Scientist: How does a nanobody grip a surface where hydrophobic side chains lie among lysines, an arginine and glutamates? That is the problem at this site on TsaE, a tRNA threonylcarbamoyladenosine biosynthesis protein from Nonlabens.

The target is: MEYTYTLDTVNQAAKKLLRDLNIEQSVFNRSIIICFEAEMGSGKTTLIKELCKVLKSKDEISSPTFSLVNEYKCPFGDVFHYDLYRINQTEELLDLGMEDYIDKIGVHFIEWPQVAKPLLTDFKTVTINFVDFNSRTFNIY

The starting nanobody is: QLQLVESGGGLVQAGGSMRLSCAASRNIASFPTGWHRQAPGKQRELVAKIGEGVKAAADSVKGRFTISRDNTKNTVYLQMNSLKVEDTAVYYCAALDSESMEVYWGQGTQVTVSS

In silico complex, binder last:
């Protein structure tokens, strides 16, 4: 189902997205993979950071410059945020050990997921589209 | 609006056993719940969690700690066996309200394992 939000309501959007993905009911006992597909400037990183806020309480965000993945410790599991913008070929991900990383128990949020999709077997896709300058929609597939 | 109260902590010798209880102020059968701990100078870490049909424990306590839940009493338990000095920490109960996405925490209970 489509959901429309703005930056001012992004926290509510994040909560709705997590409910619609059933993240809270999984108890984070397996690898759950969510691919985010959106154009540059759509606010996908902003939404993902808000998802991490909703899922975590007090853990600091680990954010090495130009890192493939950021890890977050959350009350009921780990969250992994991938930014694959600079990866051009699936082989680069294999060389970096992506297959082992994606199997870690927790929730995996992947930006720019196309290059990683050949390595994924079970995932959901969230699309983010502009409605106007201030508004976005997300859809889950 | 959800209150969690931990009890059962205290001093125990290494190798001993202890059971922690977390009483909830209302029904939490549909809430993923878990136990966390925070040792001095360290970050809070998940120790064990329980949800619908699923239990899990951190590798550091696997086989020694068991989480369980009694929904008729709105209470979650952590059975701790074969305790080690490194298990010394403040233990916190947490519950996730999946509808609001709010995480509720208890006040914590101190567990001290002496050698």
């Amino acid at each position: 189902m489509e959901y429309t939000y703005t930056l001012d309501t992004v926290n509510q959007a994040a909560k709705k997205l997590l409910r619609d993905l059933n993240i809270e009911q999984s108890v984070f006992n397996r690898s759950i993979i969510i691919c985010f597909e959106a154009e540059m400037g759509s606010g996908k990183t902003t939404l993902i950071k808000e998802l991490c806020k909703v899922l975590k309480s007090k853990d600091e965000i680990s954010s090495p410059t130009f890192s493939l993945v950021n890890e977050y410790k959350c009350p009921f599991g780990d969250v992994f945020h991938y930014d694959l913008y600079r990866i051009n070929q699936t082989e680069e991900l294999l060389d970096l050990g992506m297959e082992d990383y994606i199997d870690k128990i927790g929730v995996h949020f992947i930006e720019w997921p196309q290059v990683a999709k050949p390595l994924l077997t079970d995932f959901k896709t969230v699309t983010i589209n502009f409605v106007d300058f201030n508004s976005r929609t997300f859809n889950i597939y | 609006q959800l209150q969690l109260v931990e009890s059962g902590g205290g001093l125990v010798q290494a190798g001993g056993s202890m059971r922690l209880s977390c009483a909830a102020s209302r029904n939490i059968a549909s809430f993923p719940t878990g136990w966390h701990r925070q040792a001095p100078g360290k970050q809070r870490e998940l120790v064990a969690k329980i949800g619908e049909g699923v239990k899990a424990a951190a590798d550091s306590v696997k086989g020694r700690f068991t989480i369980s839940r009694d929904n008729t009493k709105n209470t979650v338990y952590l059975q701790m066996n074969s305790l080690k000095v490194e298990d010394t920490a403040v233990y916190y109960c947490a519950a996730l309200d999946s509808e609001s996405m709010e995480v509720y925490w208890g006040q914590g209970t101190q567990v001290t394992v002496s050698s």

Colleague: It has to cover nonpolar surface without leaving buried polar groups unpaired. Every structure and outcome we discuss is computed, and none comes from a measurement. Numbering is sequential along each chain, with no antibody scheme.

Scientist: What does Gly51Leu do in the binder's CDR2?

Colleague: The starting design has no reliable pose, so the glycine has no assignable contacts. The edit is predicted to boost binding, and this candidate becomes the working design. Leu51 rests against target Gln25 and Phe28, probably supplying nonpolar surface that glycine lacks.

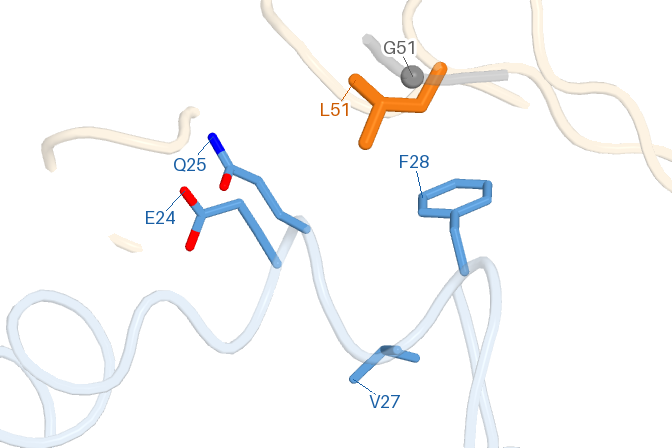
Gly51Leu, with the old residue gray, the new one orange, and target Glu24, Gln25, Val27 and Phe28 blue. Throughout, dashed lines are the polar contacts of just the one model drawn; some don't hold up in repeat predictions, and the text doesn't count them.

Scientist: And Leu51Phe/Glu102Trp?

Colleague: Leu51 has those two contacts, while Glu102 in CDR3 forms a salt bridge with target Lys15. The pair is predicted to diminish binding greatly. No dependable pose emerges, and this candidate alone cannot separate the two effects.

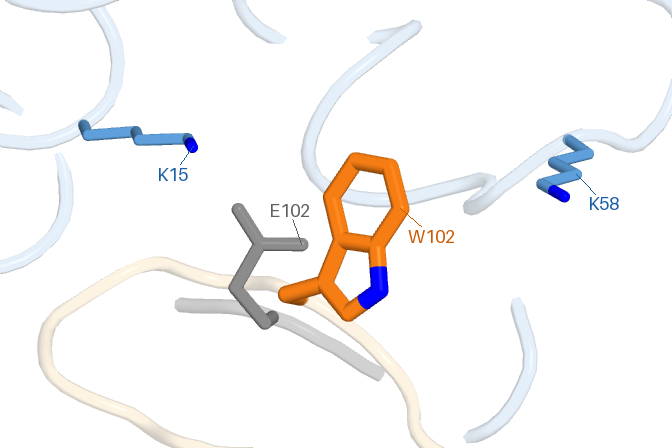
Glu102Trp from the paired edits, overlaid on the earlier pose with target Lys15 and Lys58.

Scientist: What about Glu102Trp alone?

Colleague: Replacing just the partner of target Lys15 is also predicted to diminish binding sharply, again without a reliable pose. Lost charge pairing or added bulk may be responsible. The effect of Leu51Phe stays unknown.

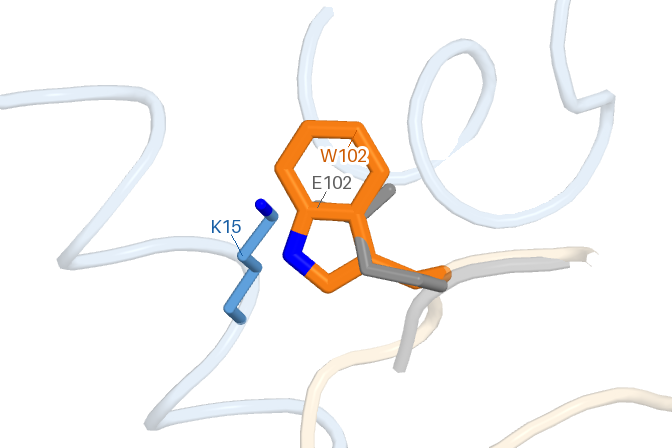
Glu102Trp, overlaid on the earlier pose with target Lys15.

Scientist: How does Leu96Phe/Ser98Phe/Val103Gly fare in CDR3?

Colleague: Leu96 lies against target Phe76, Ser98 against Glu24, and Val103 against Pro75. Together the edits are predicted to boost binding greatly, and all enter the working design. The pose shifts. Phe96 meets target Leu55, Pro75 and Phe76, Phe98 meets Ile23, Glu24 and Phe76, and Gly103 only grazes Lys56 and Pro75.

Binder Gln43, Ala94 and Met101 gain contacts with target Ile61, Pro75 and Arg19, respectively. Binder Pro32 leaves target Phe28 and Phe76, and binder Lys49 loses its hydrogen bond to the Phe76 backbone. The two rings plausibly cover the hydrophobic patch while glycine makes room, but no single edit can take the credit.

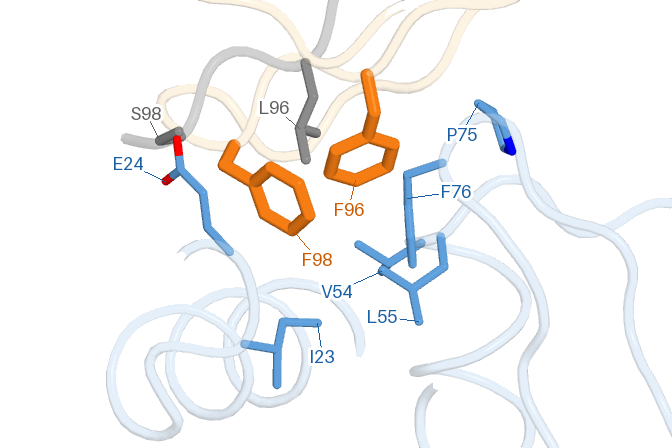
Leu96Phe/Ser98Phe with target Ile23, Glu24, Val54, Leu55, Pro75 and Phe76.

Scientist: What happens with Val54Arg in the binder's CDR2?

Colleague: That valine touches target Phe28. Arginine is predicted to boost binding and is carried forward. It keeps the Phe28 contact, while binder Pro32, Lys49 and Phe98 all gain packing against target Val27. Arginine's long side chain can lie along an aromatic ring, and the benefit may come from its neighbours settling closer.

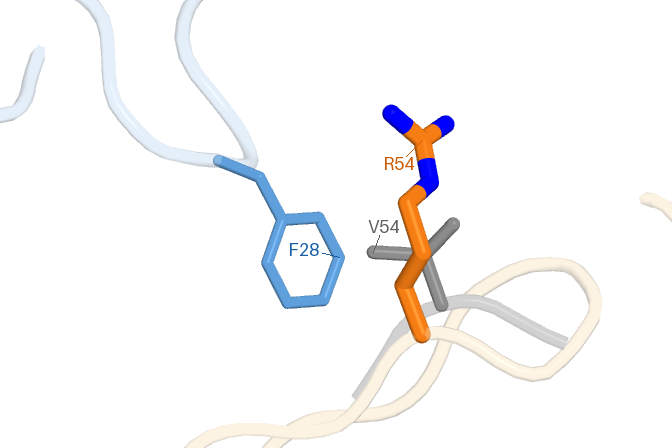
Binder Val54Arg with target Phe28.

Scientist: And Lys49Phe, in the same loop?

Colleague: Lys49 hydrogen-bonds to the backbone of target Val27 and leans on Val27 and Phe28. This candidate is predicted to diminish binding severely. Phe49 retains only the Val27 packing, suggesting that a ring cannot make up for lysine's hydrogen-bond donor and flexible reach.

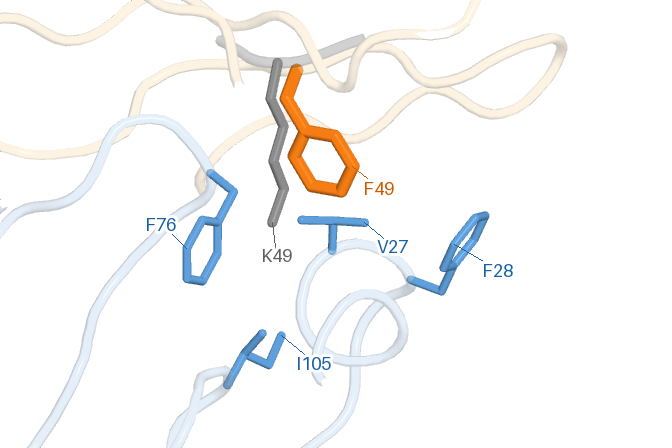
Lys49Phe with target Val27, Phe28, Phe76 and Ile105.

Scientist: What about removing a CDR3 hydroxyl with Tyr104Phe?

Colleague: Tyr104 just brushes target Lys56 and Pro75. Predicted binding is essentially unchanged, and the working design keeps tyrosine. Phe104 skims only Pro75, so the hydroxyl seems to matter little. The salt bridge from binder Glu102 to target Lys15 also disappears, which suggests that losing it does not fully explain Glu102Trp.

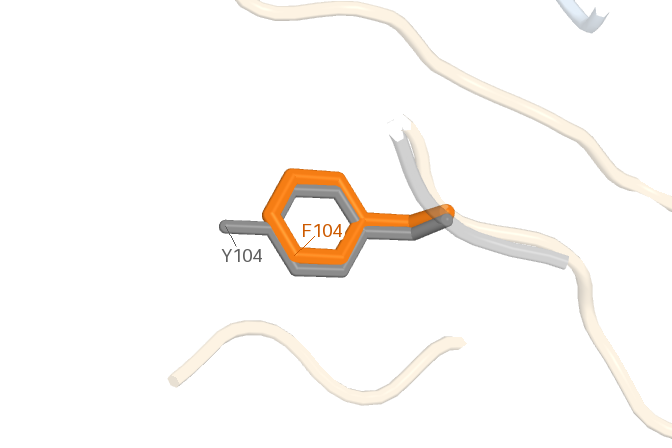
Tyr104Phe, with no target residue near enough to draw.

Scientist: What does Phe96Ile do?

Colleague: Phe96 sits against target Leu55, Pro75 and Phe76. Isoleucine is predicted to diminish binding greatly, leaving no trustworthy pose. It is hydrophobic too, but its shorter, branched shape probably cannot span the same surface.

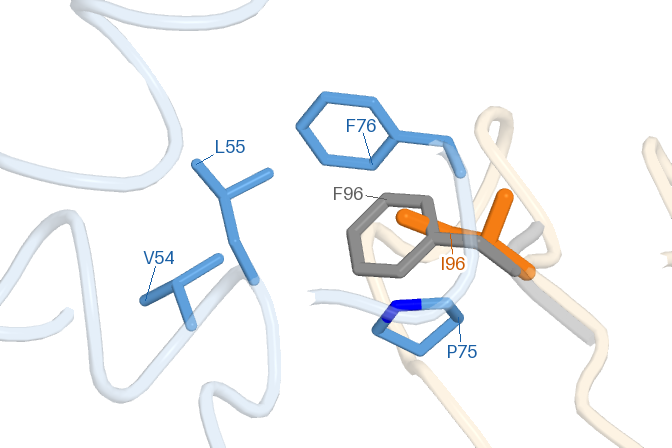
Phe96Ile with target Val54, Leu55, Pro75 and Phe76.

Scientist: And Ile50Val in CDR2?

Colleague: Ile50 makes only glancing contact with target Phe28. Predicted binding stays about level, and isoleucine remains. Valine touches Phe28 just as lightly, so the extra carbon apparently contributes little.

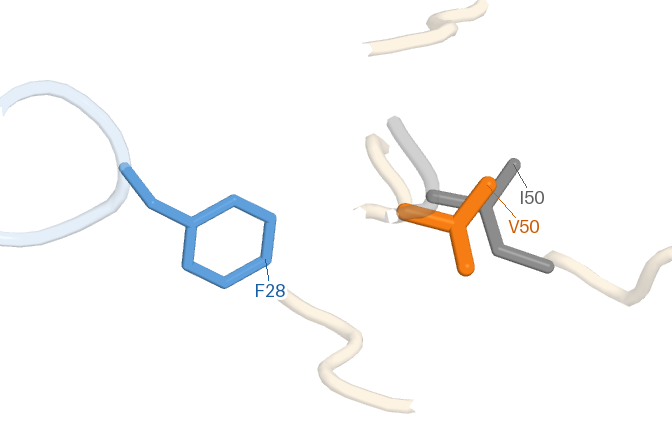
Ile50Val with target Phe28.

Scientist: How about Gly103Gln?

Colleague: Gly103 grazes target Val54, Lys56 and Pro75. Glutamine is predicted to diminish binding sharply, and no reliable placement results. There may be no room for it, or the loop may need glycine's backbone freedom.

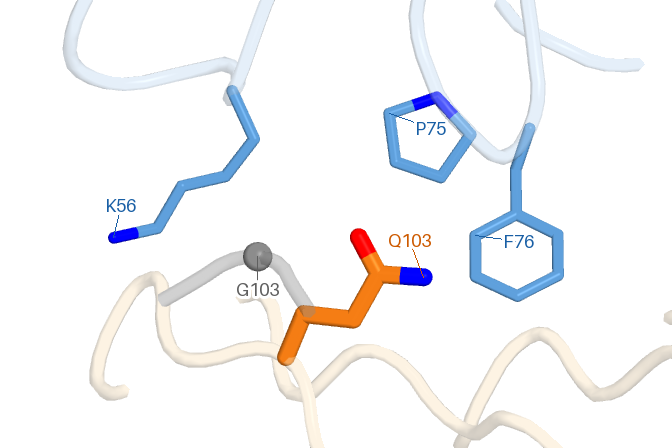
Gly103Gln with target Lys56, Pro75 and Phe76.

Scientist: And the combination Leu51Val/Gly103Gln?

Colleague: Leu51 now rests on target Phe28, and Gly103 has the same light contacts. This candidate is also predicted to diminish binding greatly, with no dependable pose. Glutamine alone does as much, so we learn only that valine fails to rescue it.

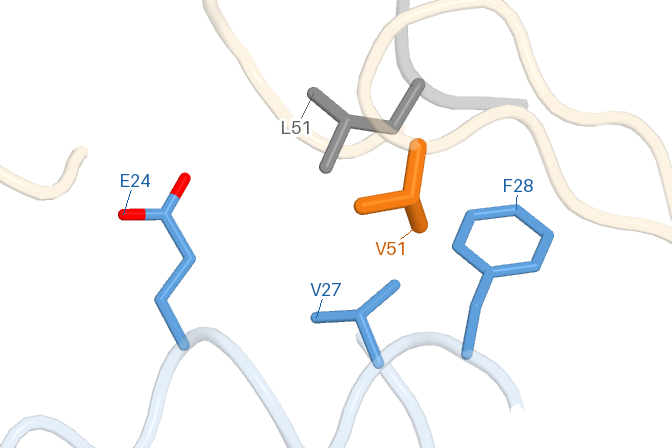
Leu51Val, overlaid on the earlier pose with target Glu24, Val27 and Phe28.

Scientist: What of an aromatic side chain, Gly103Trp?

Colleague: It replaces the same glycine beside target Val54, Lys56 and Pro75, and is predicted to diminish binding severely. No pose is credible. Polar and aromatic replacements both fare poorly, which points to size or backbone shape. The original valine does allow a pose, but one that precedes the shift.

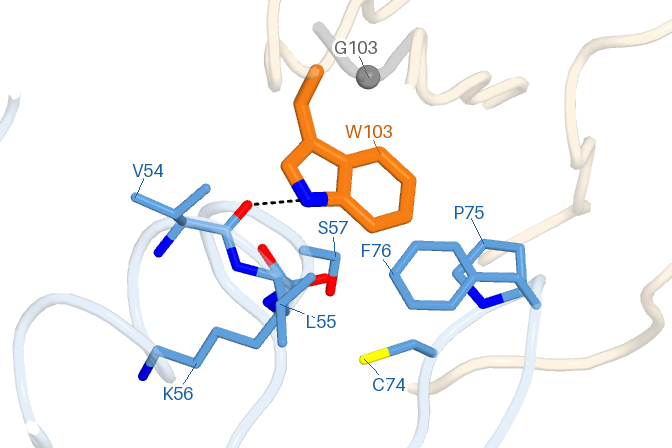
Gly103Trp with target Val54, Leu55, Lys56, Ser57, Cys74, Pro75 and Phe76.

Scientist: What does Phe98Tyr do?

Colleague: Phe98 nestles among target Ile23, Glu24, Val27 and Phe76. Adding the hydroxyl is predicted to diminish binding greatly. Without a reliable pose the cause is uncertain, but the group may crowd this mostly nonpolar spot or be buried without a partner.

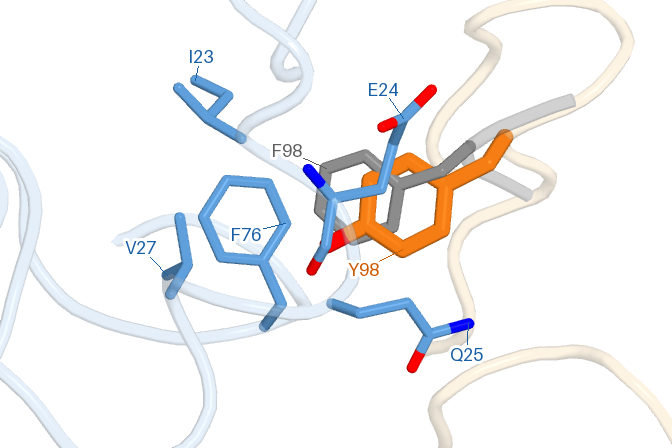
Phe98Tyr with target Ile23, Glu24, Gln25, Val27 and Phe76.

Scientist: And Ala94Tyr/Phe98Val/Tyr104Arg, all in CDR3?

Colleague: Ala94 contacts target Pro75, Phe98 has those same four neighbours, and Tyr104 brushes target Lys56 and Pro75. The trio is predicted to diminish binding sharply and yields no dependable pose. Crowding at 94 or losing the ring at 98 is plausible, but no edit is isolated.

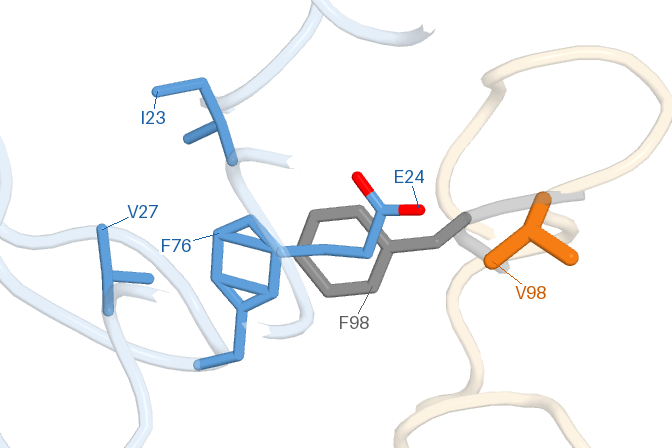
Phe98Val with target Ile23, Glu24, Val27 and Phe76.

Scientist: How does Leu51Lys/Ser100Glu fare?

Colleague: Leu51 lies on target Phe28, and Ser100 in CDR3 makes a backbone hydrogen bond to target Arg19. The pair is predicted to boost binding and joins the working design. Lys51 keeps the Phe28 contact and adds packing and a salt bridge with target Glu24, whereas Glu100 only skims target Lys15 and Arg19. Binder Lys49 moves its hydrogen bond from the backbone of target Val27 to that of Phe28, and both it and binder Pro32 stop packing against Val27. The new salt bridge is a likely contributor, though neither edit appears alone.

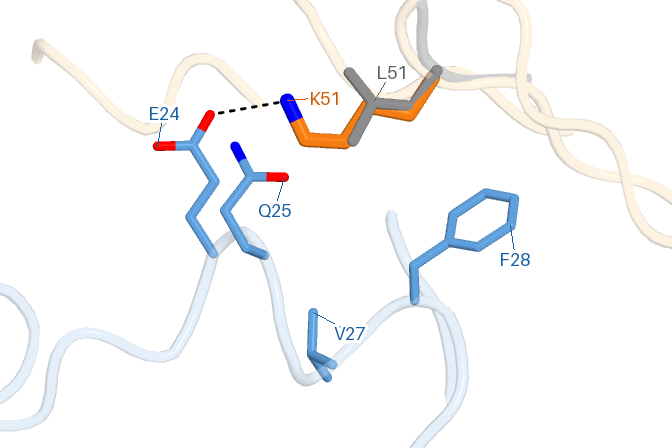
Leu51Lys with target Glu24, Gln25, Val27 and Phe28.

Scientist: What about restoring leucine with Phe96Leu?

Colleague: Phe96 now covers target Val54, Leu55, Pro75 and Phe76. The reversal is predicted to diminish binding greatly, with no reliable pose. Leucine permits a pose in an earlier design, but here, as with isoleucine, the shifted interface seems to need the broad ring.

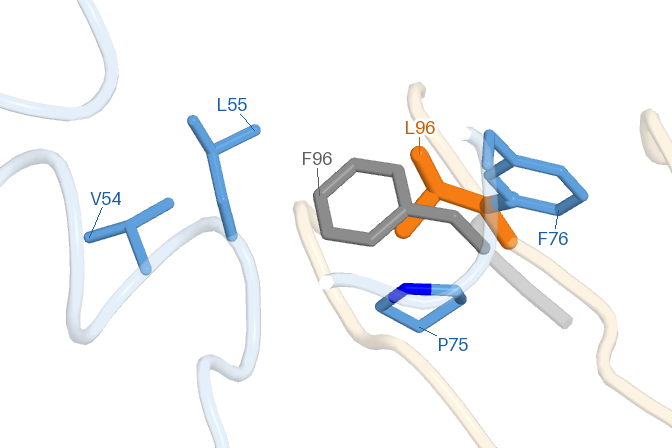
Phe96Leu with target Val54, Leu55, Pro75 and Phe76.

Scientist: Which design comes out best overall?

Colleague: The one carrying Gly51Lys/Val54Arg/Leu96Phe/Ser98Phe/Ser100Glu/Val103Gly. This set is predicted to boost binding greatly over the start, with a confidently modelled interface.

Its sequence is: QLQLVESGGGLVQAGGSMRLSCAASRNIASFPTGWHRQAPGKQRELVAKIKEGRKAAADSVKGRFTISRDNTKNTVYLQMNSLKVEDTAVYYCAAFDFEEMEGYWGQGTQVTVSS

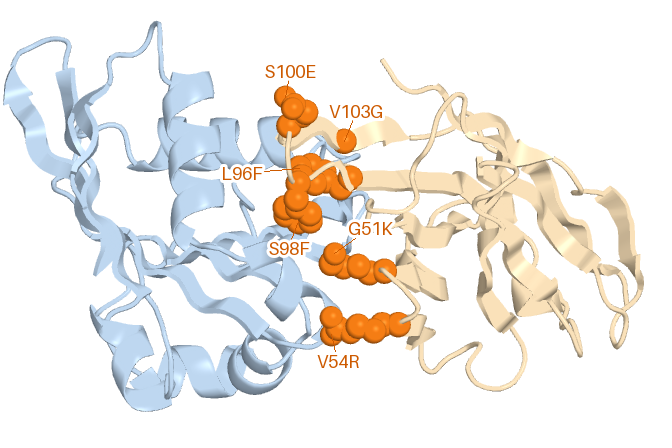
The final complex, with the target pale blue, the binder pale orange, and side chains that differ from the start as orange spheres.

Scientist: So what does this target want from a binder?

Colleague: The predictions favor phenylalanines at binder positions 96 and 98, both against target Phe76, with glycine at 103. Around target Phe28, they favor long side chains with charged tips: Lys49 bonds to its backbone, Arg54 rests on it, and Lys51 touches it while pairing with target Glu24.

Binder Glu102 pairs with target Lys15, and binder Glu99 and Met101 engage target Arg19. Framework His36 and Trp105 hydrogen-bond to the backbones of target Pro75 and Lys56, respectively. Those last four binder residues are never varied, so their importance is inferred from contacts alone.

Binder positions 50 and 104 tolerate conservative edits. The predictions argue against leucine or isoleucine at 96, tyrosine at 98, phenylalanine at 49, tryptophan at 102 and bulky side chains at 103.